# Minibinder interface with DinB

The target was the damage-inducible protein DinB from Candidatus Bathyarchaeota archaeon.

Target sequence: MLESECDLVDIKDLFGYNWYSRRRFLESMAEIPWETVTEKCGASFDSIRNIYLHSLQVEHVVIRWLGGKSAEGIYGSPFDKYTSVNTIKEYSDTVEKETNQYLDTLTKEKLDSLFEFKGGPWDKKRYRIEDVLILLVEEEIHHRGELLCIYWQHDIEPPFTSYLNYKDQV

Starting binder sequence: MTEEQYLEYVENAASEQDAEILRELWEQSQATDDPELKEQLHFYIFMVYEAPGSIPAQELRRR

The two are predicted to dock like this:
């Protein structure tokens, strides 16, 4: 008998890819005028800054909820308090640390366990924790597409954030 | 989230549809003593206003 240890989805790897991509965008934001980073672009978000911070905040909040912790104080503050790329990087580092600490607690049993949303669009629905983590990966990739569009609309070449480039790192 | 922040969000919502979603979420948050439900409802209010293109905001509009 061949015991299958195949885990077709590696959650930690997907989050590693998200963090690689975020670092590339932090480097890029440091090379463009702050006025461009904060410029209102319409559509779903005001600016590159606000899209980037939103992705961090959603991950921060949801990771707290998955860990059975309150997210009070994480959301609701105006994003304009972030006045430089360095202040964004400081928050990004905080989120990465908390996310990695949570991911380090994961087991197969925990990934298969259910998380219940108490409000919002999934009110009283329960999903496997693995599926909620995949939702966070989806959110990041979704909003990265928006960042790419805004970059090109400003005639700025965005960082190349292919998953394969992430995997080429040794 | 404060009532003052909520009222500002409703007044400045991107559409009447979003304003109505904000009111519904706020009313639910005021009708409960469950701190986890209240917190999640306030976060969704923040998302509908500050992140109208987010997946949760889109799903709330489709309900």
């Amino acid at each position: 008998m061949l015991e299958s240890e195949c885990d077709l989805v590696d959650i930690k790897d997907l989050f590693g890819y998200n963090w690689y991509s975020r670092r590339r965008f932090l480097e890029s934001m440091a090379e463009i005028p702050w006025e461009t980073v904060t410029e209102k672009c319409g559509a779903s978000f005001d600016s590159i800054r606000n899209i980037y911070l939103h992705s961090l905040q959603v991950e921060h909040v949801v990771i707290r909820w998955l860990g059975g912790k309150s997210a009070e104080g994480i959301y609701g503050s105006p994003f304009d308090k972030y006045t430089s790329v360095n202040t964004i990087k400081e928050y990004s580092d905080t989120v990465e640390k908390e996310t990695n600490q949570y991911l380090d607690t994961l087991t197969k049993e925990k990934l298969d366990s259910l998380f219940e949303f108490k409000g919002g669009p999934w009110d009283k629905k329960r999903y496997r924790i693995e599926d909620v983590l995949i939702l966070l990966v989806e959110e990041e990739i979704h909003h990265r597409g928006e960042l790419l569009c805004i970059y090109w609309q400003h005639d700025i070449e965005p960082p190349f954030t292919s998953y394969l480039n992430y995997k080429d790192q040794v | 989230m404060t009532e003052e922040q909520y009222l500002e969000y409703v007044e400045n919502a991107a559409s009447e549809q979003d304003a109505e979603i904000l009111r519904e979420l706020w009313e639910q948050s005021q009708a409960t003593d469950d701190p986890e439900l209240k917190e999640q409802l306030h976060f969704y209010i923040f998302m509908v206003y500050e992140a109208p293109g987010s997946i949760p905001a889109q799903e709330l509009r489709r309900r």

All structures and binding effects described here were predicted by computation, and none was measured.

## The target's Tyr75 region and glycine-rich loop

The first trial made the substitution M1R at the binder's N-terminus, where methionine had no lasting contact with the target. Per the model, M1R probably did not alter affinity. The arginine lay against target Tyr75, but a contact from a flexible chain end may have been worth little. The starting binder remained the best design so far.

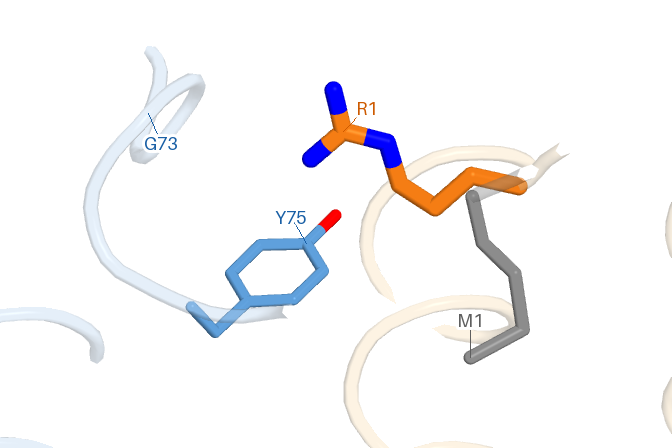
M1R near target Gly73 and Tyr75, with the old side chain in gray, the new one in orange and target residues in blue. Throughout, dashed lines are the polar contacts of just the one model drawn; the discussion ignores those that don't recur across predictions.

Y44E replaced a tyrosine on the binder's third helix that rested on target Gly119, Gly120 and Pro121. The substitution likely disfavored complex formation strongly in the model and was dropped. No reliable bound arrangement emerged. Glycines expose flat stretches of backbone, which an aromatic ring probably covered far better than a charged, flexible glutamate could.

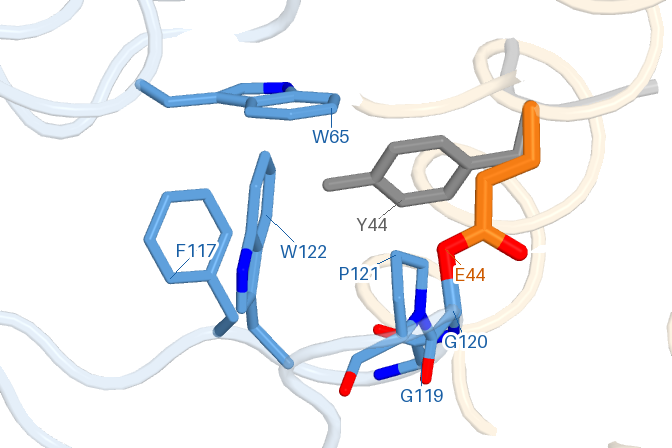
Y44E with target Trp65, Phe117 and Gly119 through Trp122.

On the same helix, E39R changed a glutamate that hydrogen-bonded to target Trp65, Ser70 and the backbone of Ala71 and Glu72, and also touched Tyr75. The change was predicted to hurt binding severely, so glutamate stayed. The binder could no longer be placed with confidence. Although arginine might have complemented target Glu72, it was probably too long for the site and could not accept hydrogen bonds as a carboxylate does.

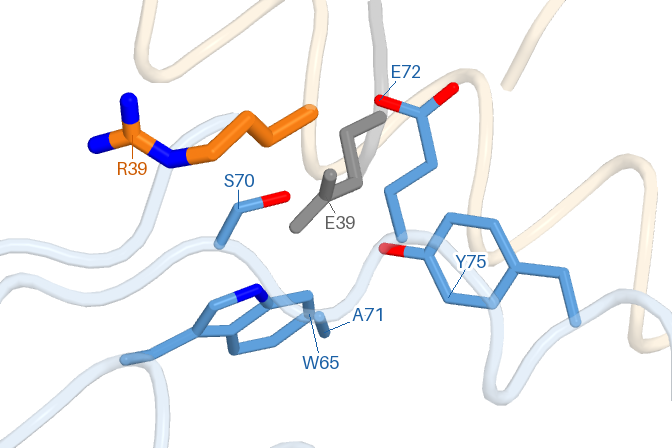
E39R with target Trp65, Ser70, Ala71, Glu72 and Tyr75.

E36D shortened another acid on that helix, one that lay against target Lys118 and formed a salt bridge with it. Per the model, it probably lowered affinity, and it was not kept. Aspartate preserved both interactions, so the contacts did not explain the loss. Its weaker preference for helices may have contributed.

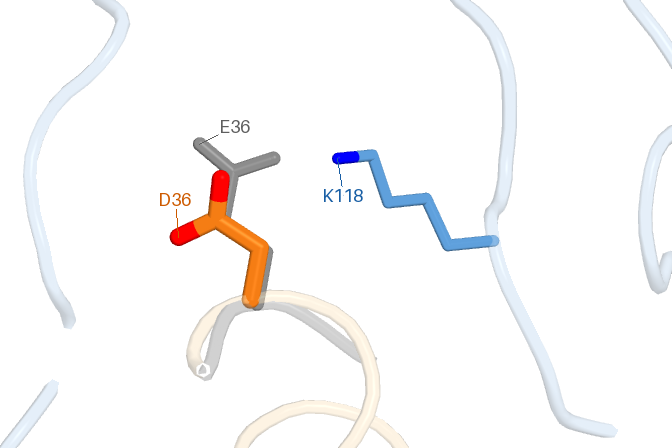
E36D beside target Lys118.

## Around target Gln57 and the interface rim

F46Y added a hydroxyl to a ring on the binder's third helix that sat against target Gln57, Tyr75 and Gly76. It likely favored complex formation in the model, and this variant became the best design so far. Tyrosine retained the packing and added hydrogen bonds to target Gln57 and the backbone of Ser77. The site seemed to suit a ring with a polar tip.

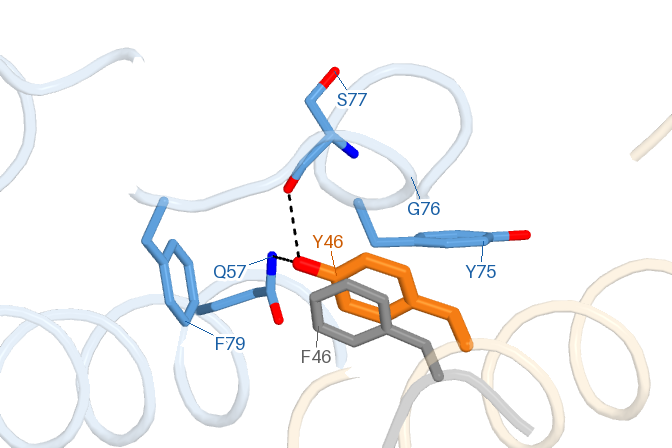
F46Y with target Gln57, Tyr75, Gly76, Ser77 and Phe79.

One helical turn further along, E50Y replaced a binder glutamate that only grazed target Pro78. The change hurt predicted binding and was discarded. The tyrosine made no closer contact with that proline, so it apparently brought bulk without covering useful surface, though the reason for an actual loss was unclear.

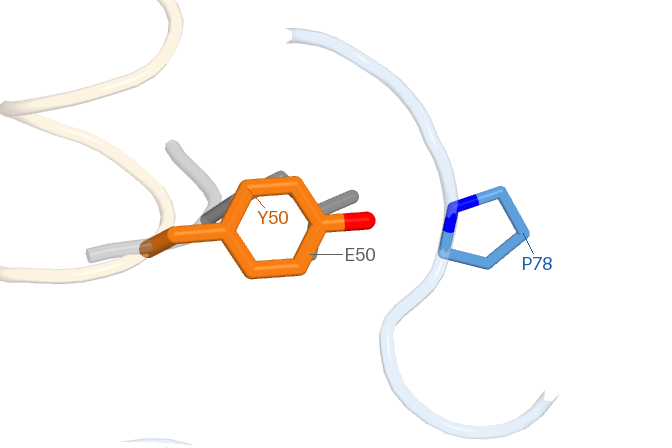
E50Y near target Pro78.

E39D shortened the binder glutamate that hydrogen-bonded to target Trp65, Ser70 and the Ala71 backbone, and whose own backbone bonded to Tyr75. Per the model, it probably lowered affinity in this design, and glutamate was retained. Aspartate kept the bonds to the first three residues, but lost the Tyr75 bond and sat near the like charge of target Glu72. Binder Tyr46 also lost its bond to target Ser77. Repulsion and a small shift of the helix could have accounted for the result.

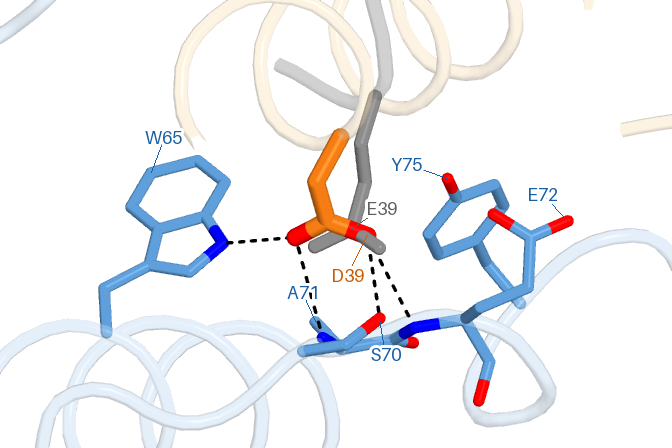
E39D with target Trp65, Ser70, Ala71, Glu72 and Tyr75.

In the binder loop after the third helix, S54F replaced a serine that brushed target Phe45 and His54. It likely disfavored complex formation in the model and was set aside. The new ring reached target His143, but binder Tyr46 lost its bond to target Ser77 and binder Leu60 left target Pro121. Accommodating the ring may have disturbed these other contacts.

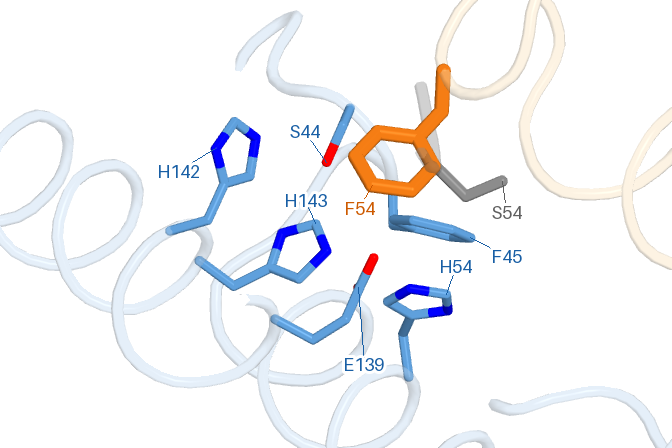
S54F with target Ser44, Phe45, His54, Glu139, His142 and His143.

## The target surface around Trp65 and Pro121

The next trial combined D34V and F43M. Binder Asp34, in a loop, formed a salt bridge with target Lys118, while Phe43, on the third helix, nestled against target Val61, Trp65 and Tyr75. The pair was predicted to hurt binding greatly, and neither was kept. No trustworthy complex was obtained. Losing the charge, the rigid ring or both could have been responsible.

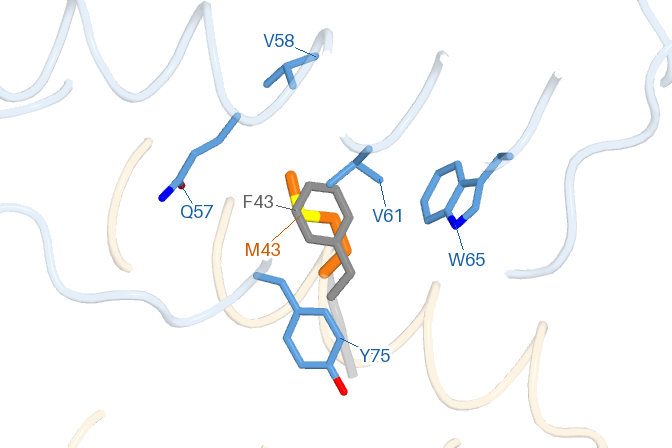
F43M with target Gln57, Val58, Val61, Trp65 and Tyr75.

Y44Q replaced the binder tyrosine that now touched target Trp65 as well as Gly119, Gly120 and Pro121. Per the model, it probably lowered affinity sharply, and it was dropped. As with glutamate, the binder had no dependable placement. Since glutamine is neutral, the shared problem appeared to be the missing ring more than the charge.

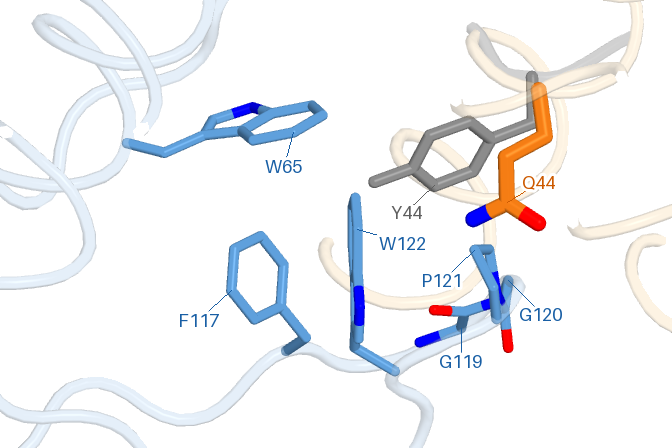
Y44Q with target Trp65, Phe117 and Gly119 through Trp122.

R63M altered the binder's last residue, which had no persistent target contact. It likely left complex formation unaffected in the model, and the best design so far was unchanged. Methionine touched target Pro121 and binder Ile55 met target Trp122, but packing from this probably mobile tail seemed to add little.

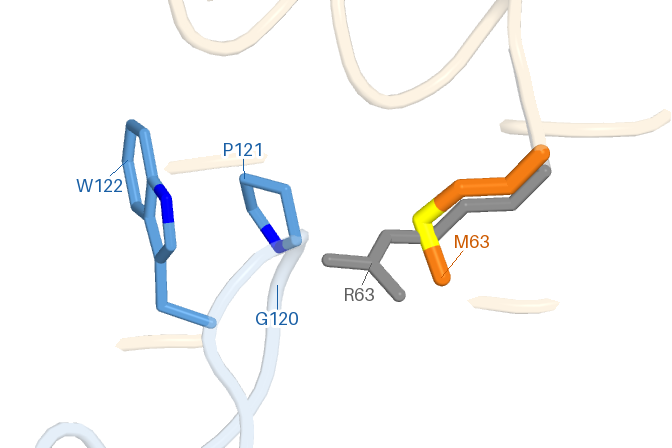
R63M near target Gly120, Pro121 and Trp122.

Y46L replaced the binder tyrosine that lay against target Gln57, Tyr75 and Gly76 and hydrogen-bonded to Gln57 and Ser77. The change hurt predicted binding, so tyrosine stayed. Leucine still touched target Tyr75 and Gly76, but lost the hydrogen bonds and the packing on Gln57. Hydrophobicity alone apparently could not substitute for tyrosine's reach and hydroxyl.

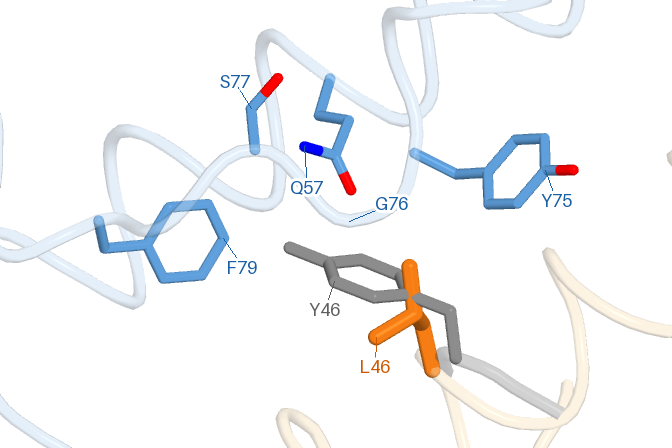
Y46L with target Gln57, Tyr75, Gly76, Ser77 and Phe79.

Y44D and Y46F were then tried together, changing the binder tyrosine over target Trp65 and the glycine-rich loop, and the one bonded to target Gln57 and Ser77. Per the model, the pair probably lowered affinity by a wide margin, and it was not carried forward. The complex could not be modelled confidently. The earlier results at position 44 made aspartate the stronger suspect, especially as the starting binder had tolerated Phe46, but this trial did not separate them.

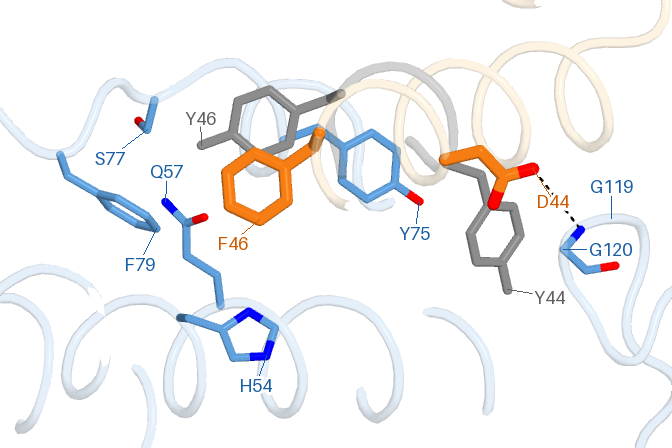
Y44D and Y46F with target His54, Gln57, Tyr75, Ser77, Phe79, Gly119 and Gly120.

Y44F removed only the hydroxyl from the binder ring resting on target Trp65, Gly119, Gly120 and Pro121. It likely favored complex formation in the model, giving a new best design so far. Phenylalanine kept the contacts with target Trp65, Gly120 and Pro121 and traded Gly119 for Trp122. At target Gly119, binder Gln40 gained a backbone hydrogen bond and binder Leu41 gained packing. The ring thus seemed to be what mattered, and without a hydroxyl it may have fitted this largely nonpolar surface better.

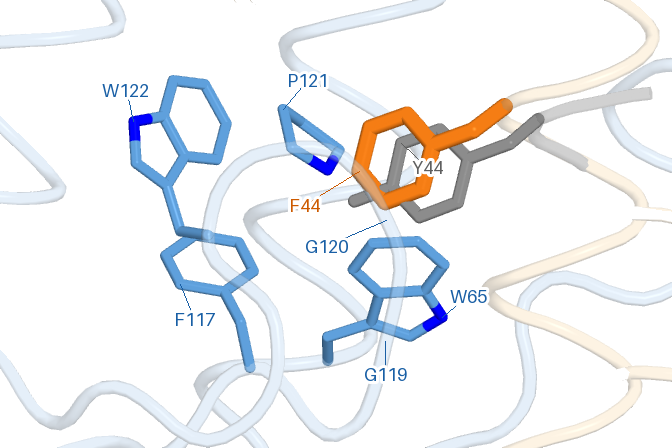
Y44F with target Trp65, Phe117 and Gly119 through Trp122.

## Polar contacts at target Gly76, Lys118 and Ser70

On the binder's first helix, Q5E changed a glutamine that hydrogen-bonded to the backbone of target Gly76. The change was predicted to be neutral for binding and was not adopted. Glutamate made no stable target contact, while binder Glu50 gained one with target Phe79. The original bond was either dispensable or, possibly, compensated.

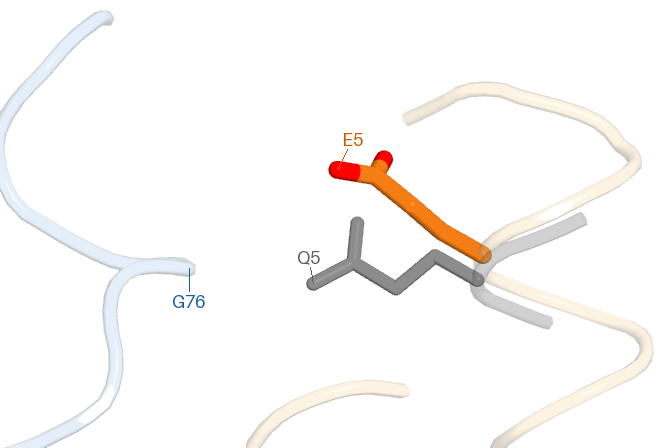
Q5E near target Gly76.

L37E and L60T came together. Binder Leu37, on the third helix, leaned on target Lys118, and Leu60, in the tail, on target Gly120 and Pro121. Per the model, the pair probably boosted affinity, and both entered the best design so far. Glu37 still lay against target Lys118 and added a salt bridge to Lys124, whereas Thr60 scarcely reached the target. Binder Gln40 also gained packing on target Phe117, and Ile55 on Pro121. An extra acid beside the lysines was a plausible benefit, but neither substitution was tested alone, and that salt bridge did not persist in later models.

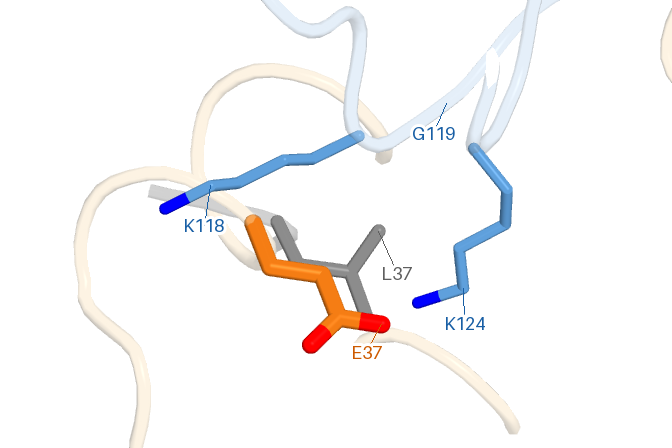
L37E with target Lys118, Gly119 and Lys124.

E39D was tried again, now in a binder carrying Phe44, Glu37 and Thr60. The glutamate hydrogen-bonded to target Trp65, Ser70 and the Ala71 and Glu72 backbone, and through its own backbone to Tyr75. This time the substitution likely favored complex formation in the model, and it joined the best design so far. Aspartate held the bonds to target Trp65, Ser70 and Ala71 and, unlike before, stayed packed on Ser70 without crowding the charge of Glu72. The backbone bond to target Tyr75 passed to binder Phe43. The intervening substitutions may have reseated the helix so that the shorter acid fitted.

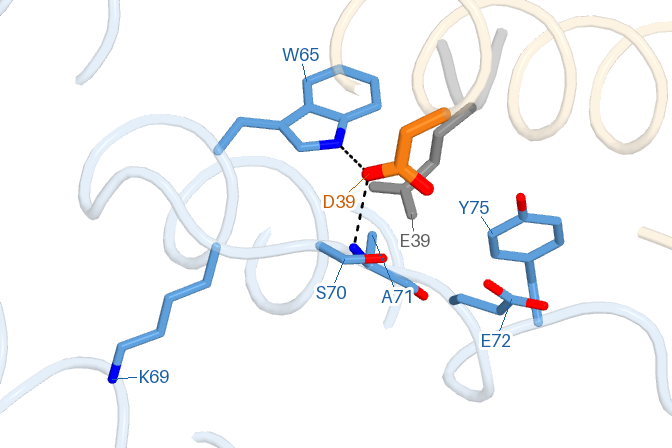
E39D with target Trp65, Lys69, Ser70, Ala71, Glu72 and Tyr75.

## The target's Val61 patch and Lys118

F43K replaced the binder ring seated against target Val61, Trp65 and Tyr75. The change was predicted to hurt binding drastically and was discarded. No credible bound structure resulted, probably because lysine both removed the aromatic packing and brought a charge into a hydrophobic patch.

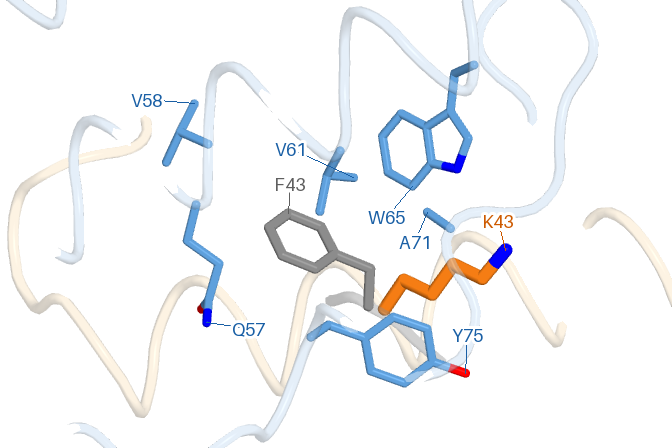
F43K with target Gln57, Val58, Val61, Trp65, Ala71 and Tyr75.

D34E and E36N together changed two binder acids that each formed a salt bridge with target Lys118. Per the model, the pair probably lowered affinity greatly, and neither was kept. Glu34 had no consistent target contact, and neutral Asn36 only skimmed the lysine. Binder Phe44 also lost touch with target Trp65, and Ile55 with Pro121. Losing the salt bridges may have loosened the wider interface, though the blame could not be divided between the substitutions.

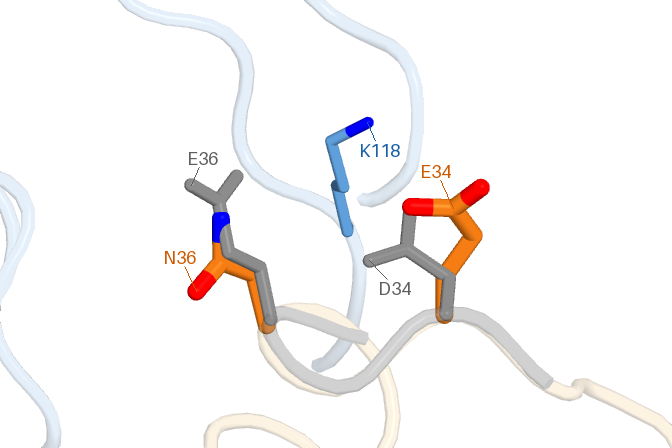
D34E and E36N near target Lys118.

## What the target wants from a binder

The best design overall carried L37E, E39D, Y44F, F46Y and L60T. It was predicted to bind far better than the starting binder, with a confidently modelled interface.

Final binder sequence: MTEEQYLEYVENAASEQDAEILRELWEQSQATDDPEEKDQLHFFIYMVYEAPGSIPAQETRRR

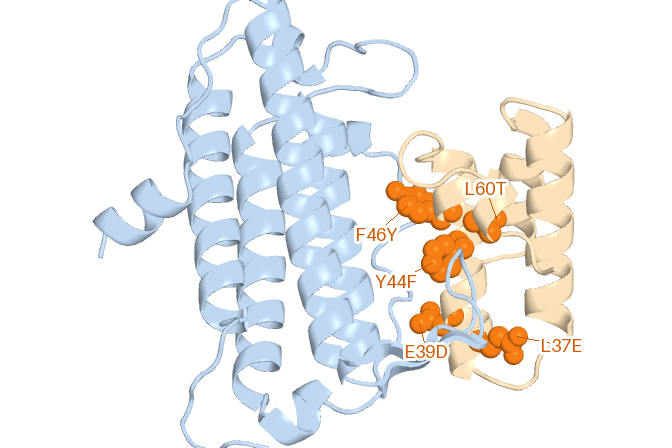
The final complex, with the target in pale blue, the binder in pale orange and side chains that differ from the start as orange spheres.

The predictions favored an interface carried by the binder's third helix, with aromatic residues at its center. Phe43 covered target Val61, Trp65 and Tyr75, and Phe44 covered Trp65 and the glycine-rich loop. Position 46 did best with tyrosine, whose hydroxyl could bond to target Gln57. A hydroxyl therefore helped at 46 but was better left off at 44.

Beside this core, the predictions favored acids. Binder Asp34 and Glu36 paired with target Lys118, with Glu37 and Gln40 packed alongside. Position 39 needed a carboxylate to accept hydrogen bonds from target Trp65, Ser70 and the Ala71 backbone, and the better length depended on the rest of the design.

The predictions argued against lysine at binder position 43, polar nonaromatic residues at 44, arginine at 39, leucine at 46 and disturbing the acids at 34 and 36. Large rings at 50 and 54 were also disfavored, and new contacts from the chain ends brought no predicted gain.